Researcher: A tryptophan sits in a loop at this site, among other aromatic and aliphatic side chains. The target is a lipid/polyisoprenoid-binding YceI-like domain-containing protein from Actinomycetota.

Target sequence: MATDVTPERLAGTWNFAPVHSAATFSVKYLVAPFRGELTDVQAQLEGGRLTGAVKVASIAVKDENLAAHLQGPDFFDAEQHPEIAFSSDRIEIDGDRVTLTGELTIKGVSQPVTATGTISGPTEDFMGNVRLGLSLEATIDRTAYGVSWNAPLPKGGNALGNDVTLAVELEFHKA

Starting minibinder, 64 residues: LSSLYDEYKVFLYIKDGNYIMEYPSGEKLIISEEEFHSLLENYDPDFFFDEFGEFRMSVELEEQ

How does the binder sit?

Modeller: The structures and outcomes here are model predictions, so experiments might show something different. The binder's first helix lies against the target's Leu30 and Val31. Its fourth and fifth strands meet a patch that includes the target's Tyr29, Phe34, Leu66 and that tryptophan, Trp149, while its first two strands touch the target's Pro154. The template is the best design so far, initially this one.

Researcher: Is predicted binding gained or reduced with Glu51Lys?

Modeller: Gained. The binder's loop glutamate has no steady contact, and lysine only grazes the target's Asn65. Elsewhere, binder Phe49 gains a backbone hydrogen bond to Asn65 and binder Leu40 reaches target Tyr29, while binder Phe55 leaves target Leu66. The benefit may come from the charge reversal or this resettling. Lys51 enters the template.

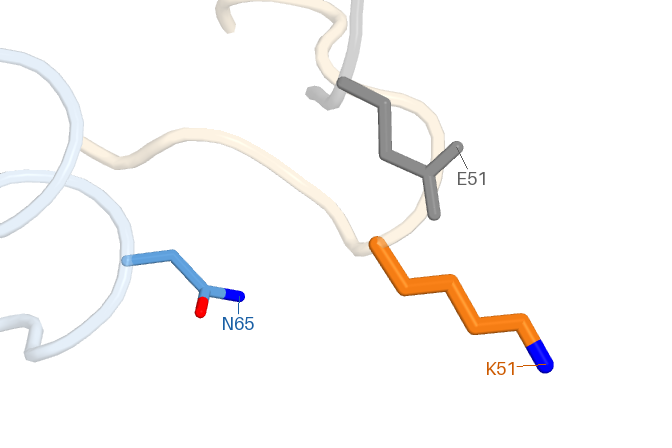
Glu51Lys near target Asn65, with the old binder overlaid on the new pose, the old side chain gray, the new one orange and target residues blue. Here and below, any dashes link polar atoms that lie close in one sampled model; the discussion ignores those that don't recur across predictions.

Researcher: Is the His37Leu design expected to bind worse?

Modeller: No, better. Both side chains rest on the target's Leu30 from the binder's first helix, so the contacts alone don't explain it. An aliphatic chain may suit that nonpolar neighbour better than a polar ring does. Leu37 is carried forward.

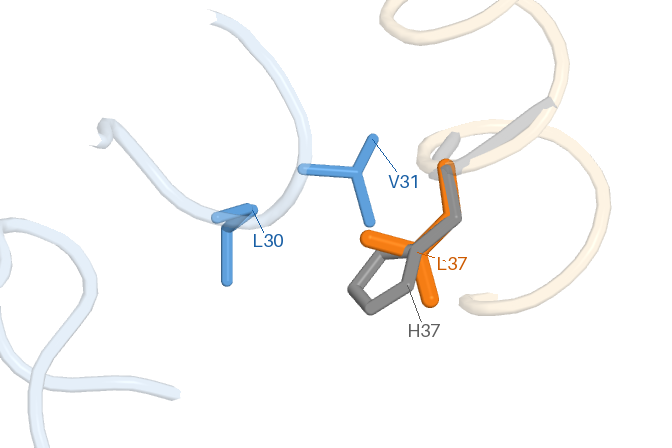
His37Leu beside target Leu30 and Val31.

Researcher: Claim: Phe47Ile is a better predicted binder than the template. Agree or disagree?

Modeller: Disagree; it's predicted to bind far worse. On the binder's fourth strand, phenylalanine spans the target's Tyr29, Pro33 and Phe34, whereas isoleucine keeps only Phe34. Other contacts shift both ways, but the likely cost is losing a broad, flat face against those rings. Phe47 stays.

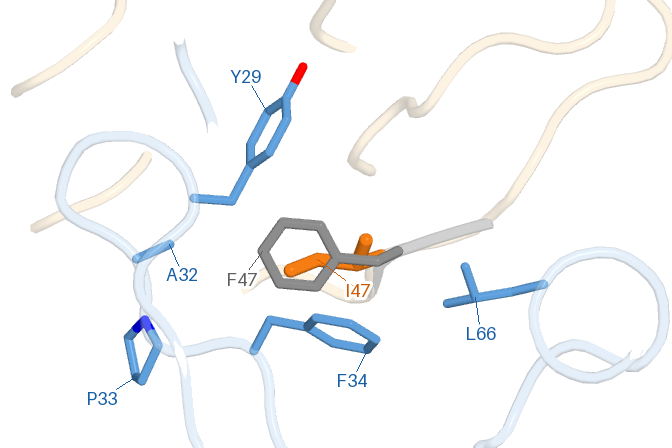
Phe47Ile with target Tyr29, Pro33 and Phe34.

Researcher: Say we engineered Leu40Tyr into the binder. Gain, loss, or no real change in modelled binding?

Modeller: A large loss. Leucine on the first helix nestles against the target's Tyr29 and Leu30. With tyrosine the complex can't be placed reliably, so there are no new contacts to interpret. Its bulky, hydroxyl-bearing ring may not fit there.

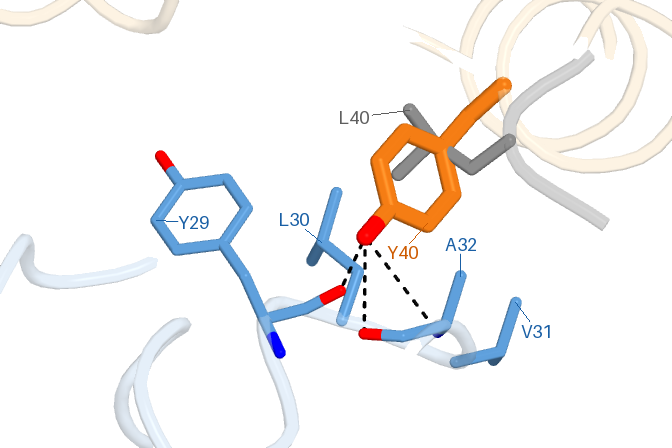
Leu40Tyr near target Tyr29 and Leu30.

Researcher: Does Leu40Val improve predicted binding?

Modeller: No, it makes it worse. Valine trades the target's Tyr29 and Leu30 for Val31 and Ala32, and extra packing between binder Asp46 and target Lys62 doesn't compensate. With both a larger and a smaller residue faring worse, leucine's size and shape seem to matter, and the template keeps it.

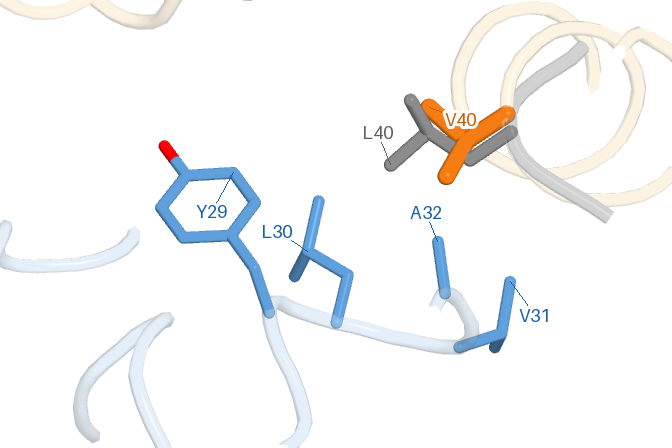
Leu40Val with target Tyr29, Leu30, Val31 and Ala32.

Researcher: Is computed binding gained or reduced with Phe47Ser?

Modeller: Greatly reduced. In place of the ring's packing against the target's Tyr29, Pro33 and Phe34, serine merely brushes Phe34, Asp63 and Leu66. A small polar group probably leaves this hydrophobic surface poorly covered.

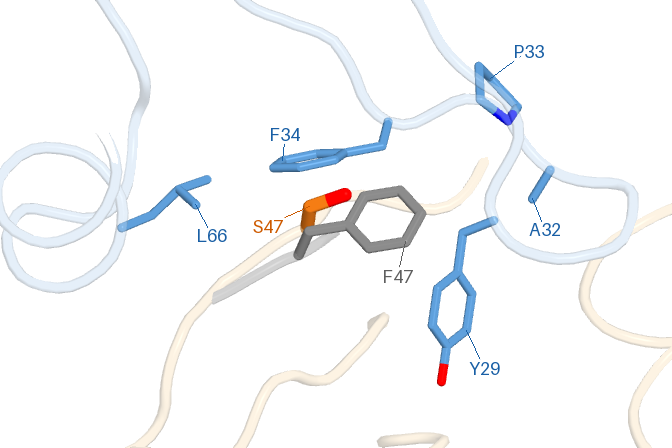
Phe47Ser with target Tyr29, Pro33, Phe34 and Leu66.

Researcher: Is the Phe47Val design predicted to bind worse?

Modeller: Yes, far worse. No dependable arrangement emerges, so I can't say what valine touches. It is hydrophobic and favors strands, but presumably lacks the reach to cover the target's Tyr29, Pro33 and Phe34 as phenylalanine does.

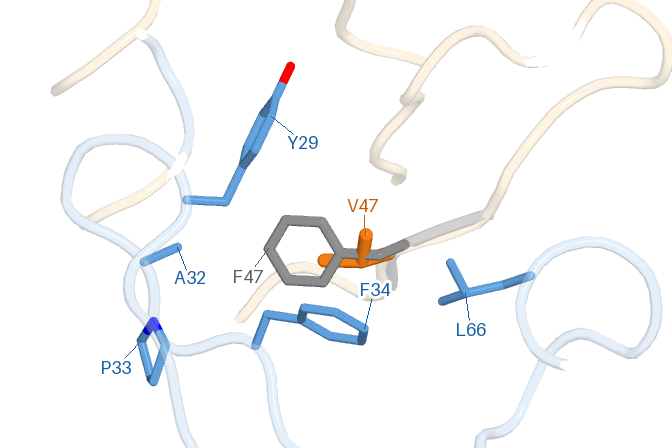
Phe47Val near target Tyr29, Pro33 and Phe34.

Researcher: Claim: Leu37Lys is expected to outbind the template. Agree or disagree?

Modeller: Disagree; it's predicted to be about equal. Lysine keeps leucine's contact with the target's Leu30 and adds Val31. Its hydrocarbon stem can plausibly stand in for leucine while the charged tip stays in water. The template retains Leu37.

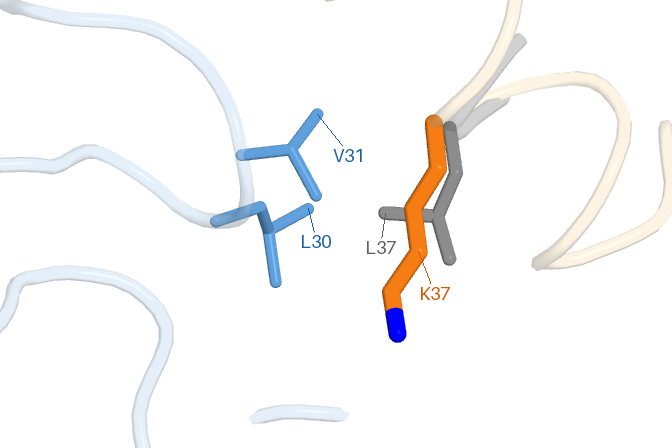
Leu37Lys beside target Leu30 and Val31.

Researcher: Say we put Phe36Ile into the binder. Predicted gain, loss, or no real change?

Modeller: Gain. Both residues lean on the target's Leu30 from the first helix, and binder Leu40 actually loses its contact with target Tyr29, so the contacts don't account for the improvement. The smaller side chain may simply fit more comfortably against Leu30. Ile36 joins the template.

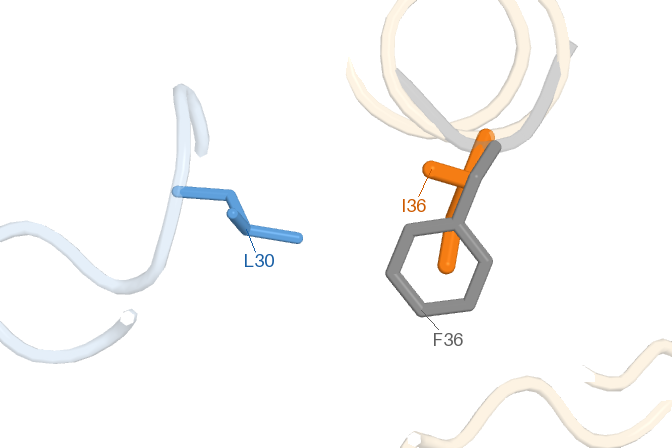
Phe36Ile beside target Leu30.

Researcher: With Ile36 in place, does Phe47Ile improve modelled binding?

Modeller: No, it makes it far worse here too. Isoleucine again holds the target's Phe34 but loses Tyr29 and Pro33. Binder Leu37 also leaves target Leu30, and binder Phe49 loses target Phe75 and its hydrogen bond to Asn65. The preference for the ring holds in both backgrounds.

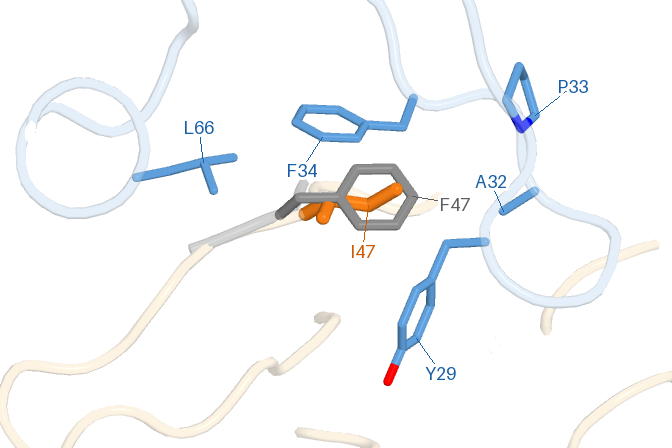
Phe47Ile in the Ile36 template, with target Tyr29, Pro33 and Phe34.

Researcher: Is predicted binding gained or reduced with Asn18His?

Modeller: Neither; it's essentially unchanged. On the binder's second strand, asparagine and histidine both just skim the target's Pro154. The position seems too peripheral for a ring to add useful packing, and Asn18 stays.

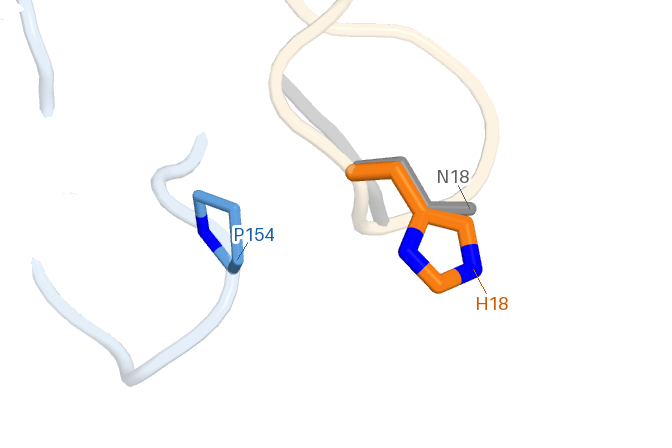
Asn18His near target Pro154.

Researcher: Is the Asp44Glu design expected to bind worse?

Modeller: No, about equally. The binder's loop aspartate has no stable partner, and the longer glutamate only just reaches the target's Arg35. Their charges are opposite, but no salt bridge appears. Binder Leu40 picks up target Ala32 without evident benefit. The mutation isn't kept.

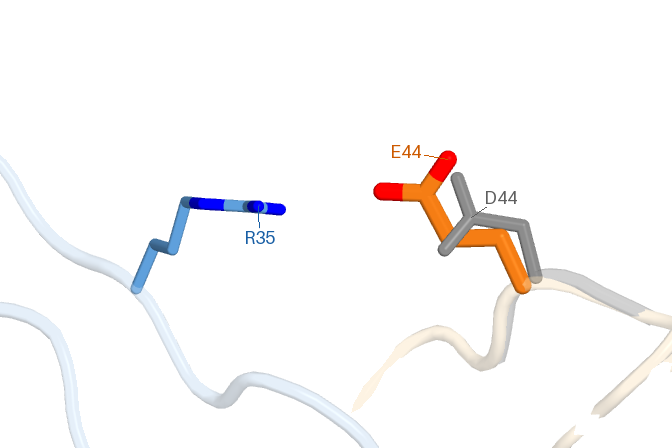
Asp44Glu near target Arg35.

Researcher: Claim: Glu41Lys beats the template in predicted binding. Agree or disagree?

Modeller: Disagree; the prediction is about equal. Either residue lies against the target's Val31 from the first helix. That suggests the contact uses the hydrocarbon portion they share, with the sign of the charge mattering little. Glu41 remains.

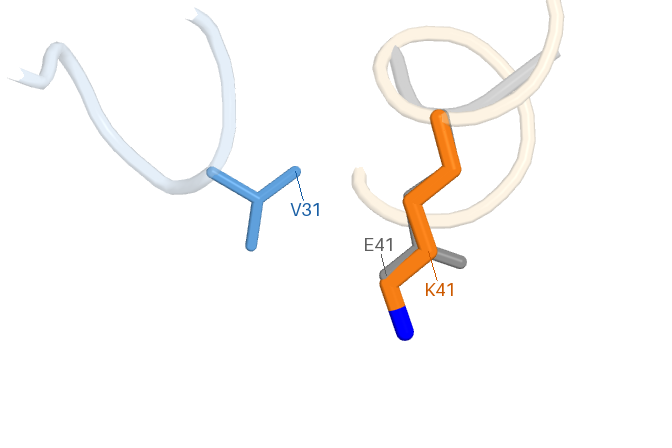
Glu41Lys beside target Val31.

Researcher: Say we introduced Met21Lys. Gain, loss, or no real change in computed binding?

Modeller: No real change. Neither side chain on the binder's second strand makes lasting contact with the target, which probably explains why the added charge is tolerated. The template keeps Met21.

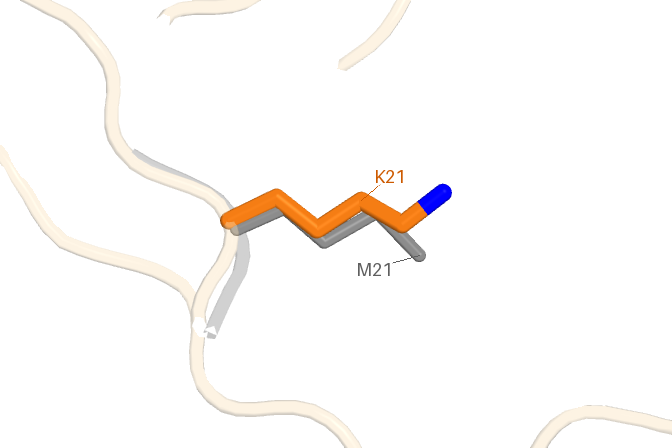
Met21Lys, with no target residue close enough to draw.

Researcher: Does Phe49Met improve predicted binding?

Modeller: No, it makes it worse. This fourth-strand phenylalanine packs against the target's Asn65, Leu66, His69, Phe75 and Trp149. Methionine loses Phe75 and Trp149, and the backbone hydrogen bond moves from target Asn65 to Asp63. Binder Leu40 and Phe55 gain contacts, but these apparently can't replace the aromatic packing. Phe49 stays.

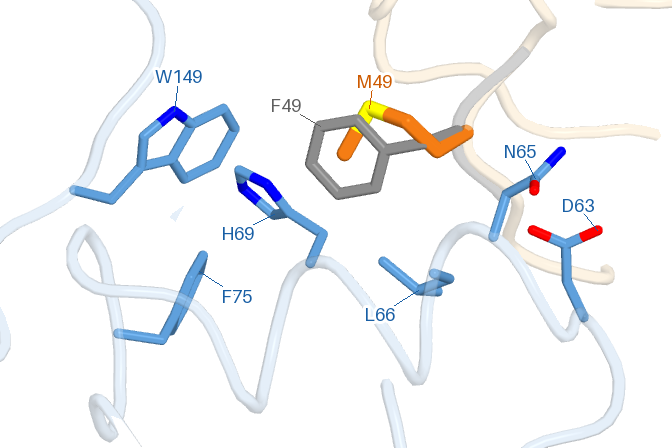
Phe49Met with target Asp63, Asn65, Leu66, His69, Phe75 and Trp149.

Researcher: Is modelled binding gained or reduced with Tyr19Ile?

Modeller: Sharply reduced. Tyrosine on the binder's second strand rests against the target's Pro154, and with isoleucine the placement of the binder becomes uncertain. Aromatic rings often stack well on proline, so that may be what is lost, though tyrosine could also support the binder's own fold. It stays in the template.

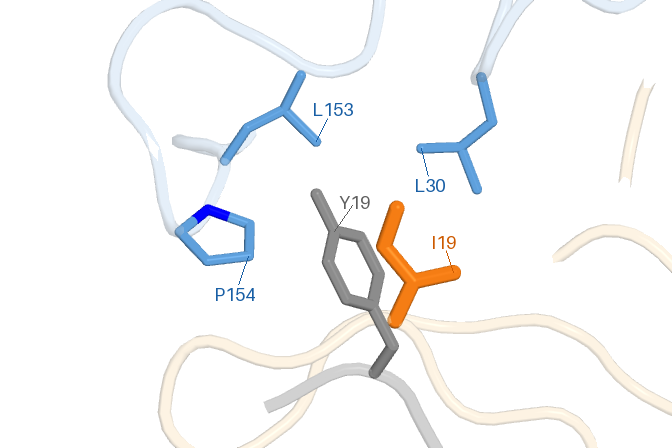
Tyr19Ile near target Leu30, Leu153 and Pro154.

Researcher: Is the Tyr8Asn design predicted to bind worse?

Modeller: No, about equally. Neither residue on the binder's first strand engages the target steadily, so this ring appears dispensable for the interface. Binder Leu40 gains a contact with target Ala32, to no clear effect. Tyr8 is retained.

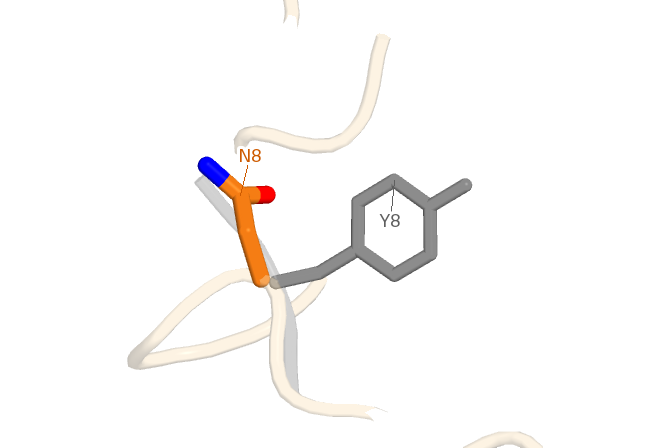
Tyr8Asn, with no target residue near enough to show.

Researcher: Which design is best overall?

Modeller: The template carrying Phe36Ile, His37Leu and Glu51Lys. It is predicted to bind far better than the starting design, and its interface is modelled with confidence.

Final sequence: LSSLYDEYKVFLYIKDGNYIMEYPSGEKLIISEEEILSLLENYDPDFFFDKFGEFRMSVELEEQ

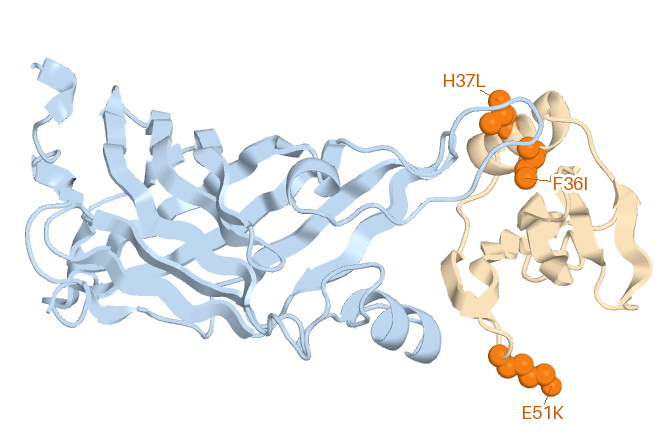
The whole final complex, with the target pale blue, the binder pale orange and side chains that differ from the start as orange spheres.

Researcher: What does this target want from a binder?

Modeller: The predictions favor aromatic rings at three binder positions: Phe47 across the target's Tyr29, Pro33 and Phe34, Phe49 reaching its Phe75 and Trp149, and Tyr19 on its Pro154. Against the target's Leu30 and Val31, they favor aliphatic packing from the helix, with isoleucine at binder position 36, leucine at 40, and leucine or lysine at 37. Lysine is preferred to glutamate at 51.

The binder's Phe55 and Met57 also cover target Tyr29, and its Asp46 forms a salt bridge with target Lys62, but no mutation tests them. Binder positions 8, 18, 21, 41 and 44 tolerate the substitutions tried. What the predictions advise against is replacing the rings at 19, 47 and 49 with non-aromatic side chains, even hydrophobic ones, or swapping Leu40 for something as bulky as tyrosine or as short as valine.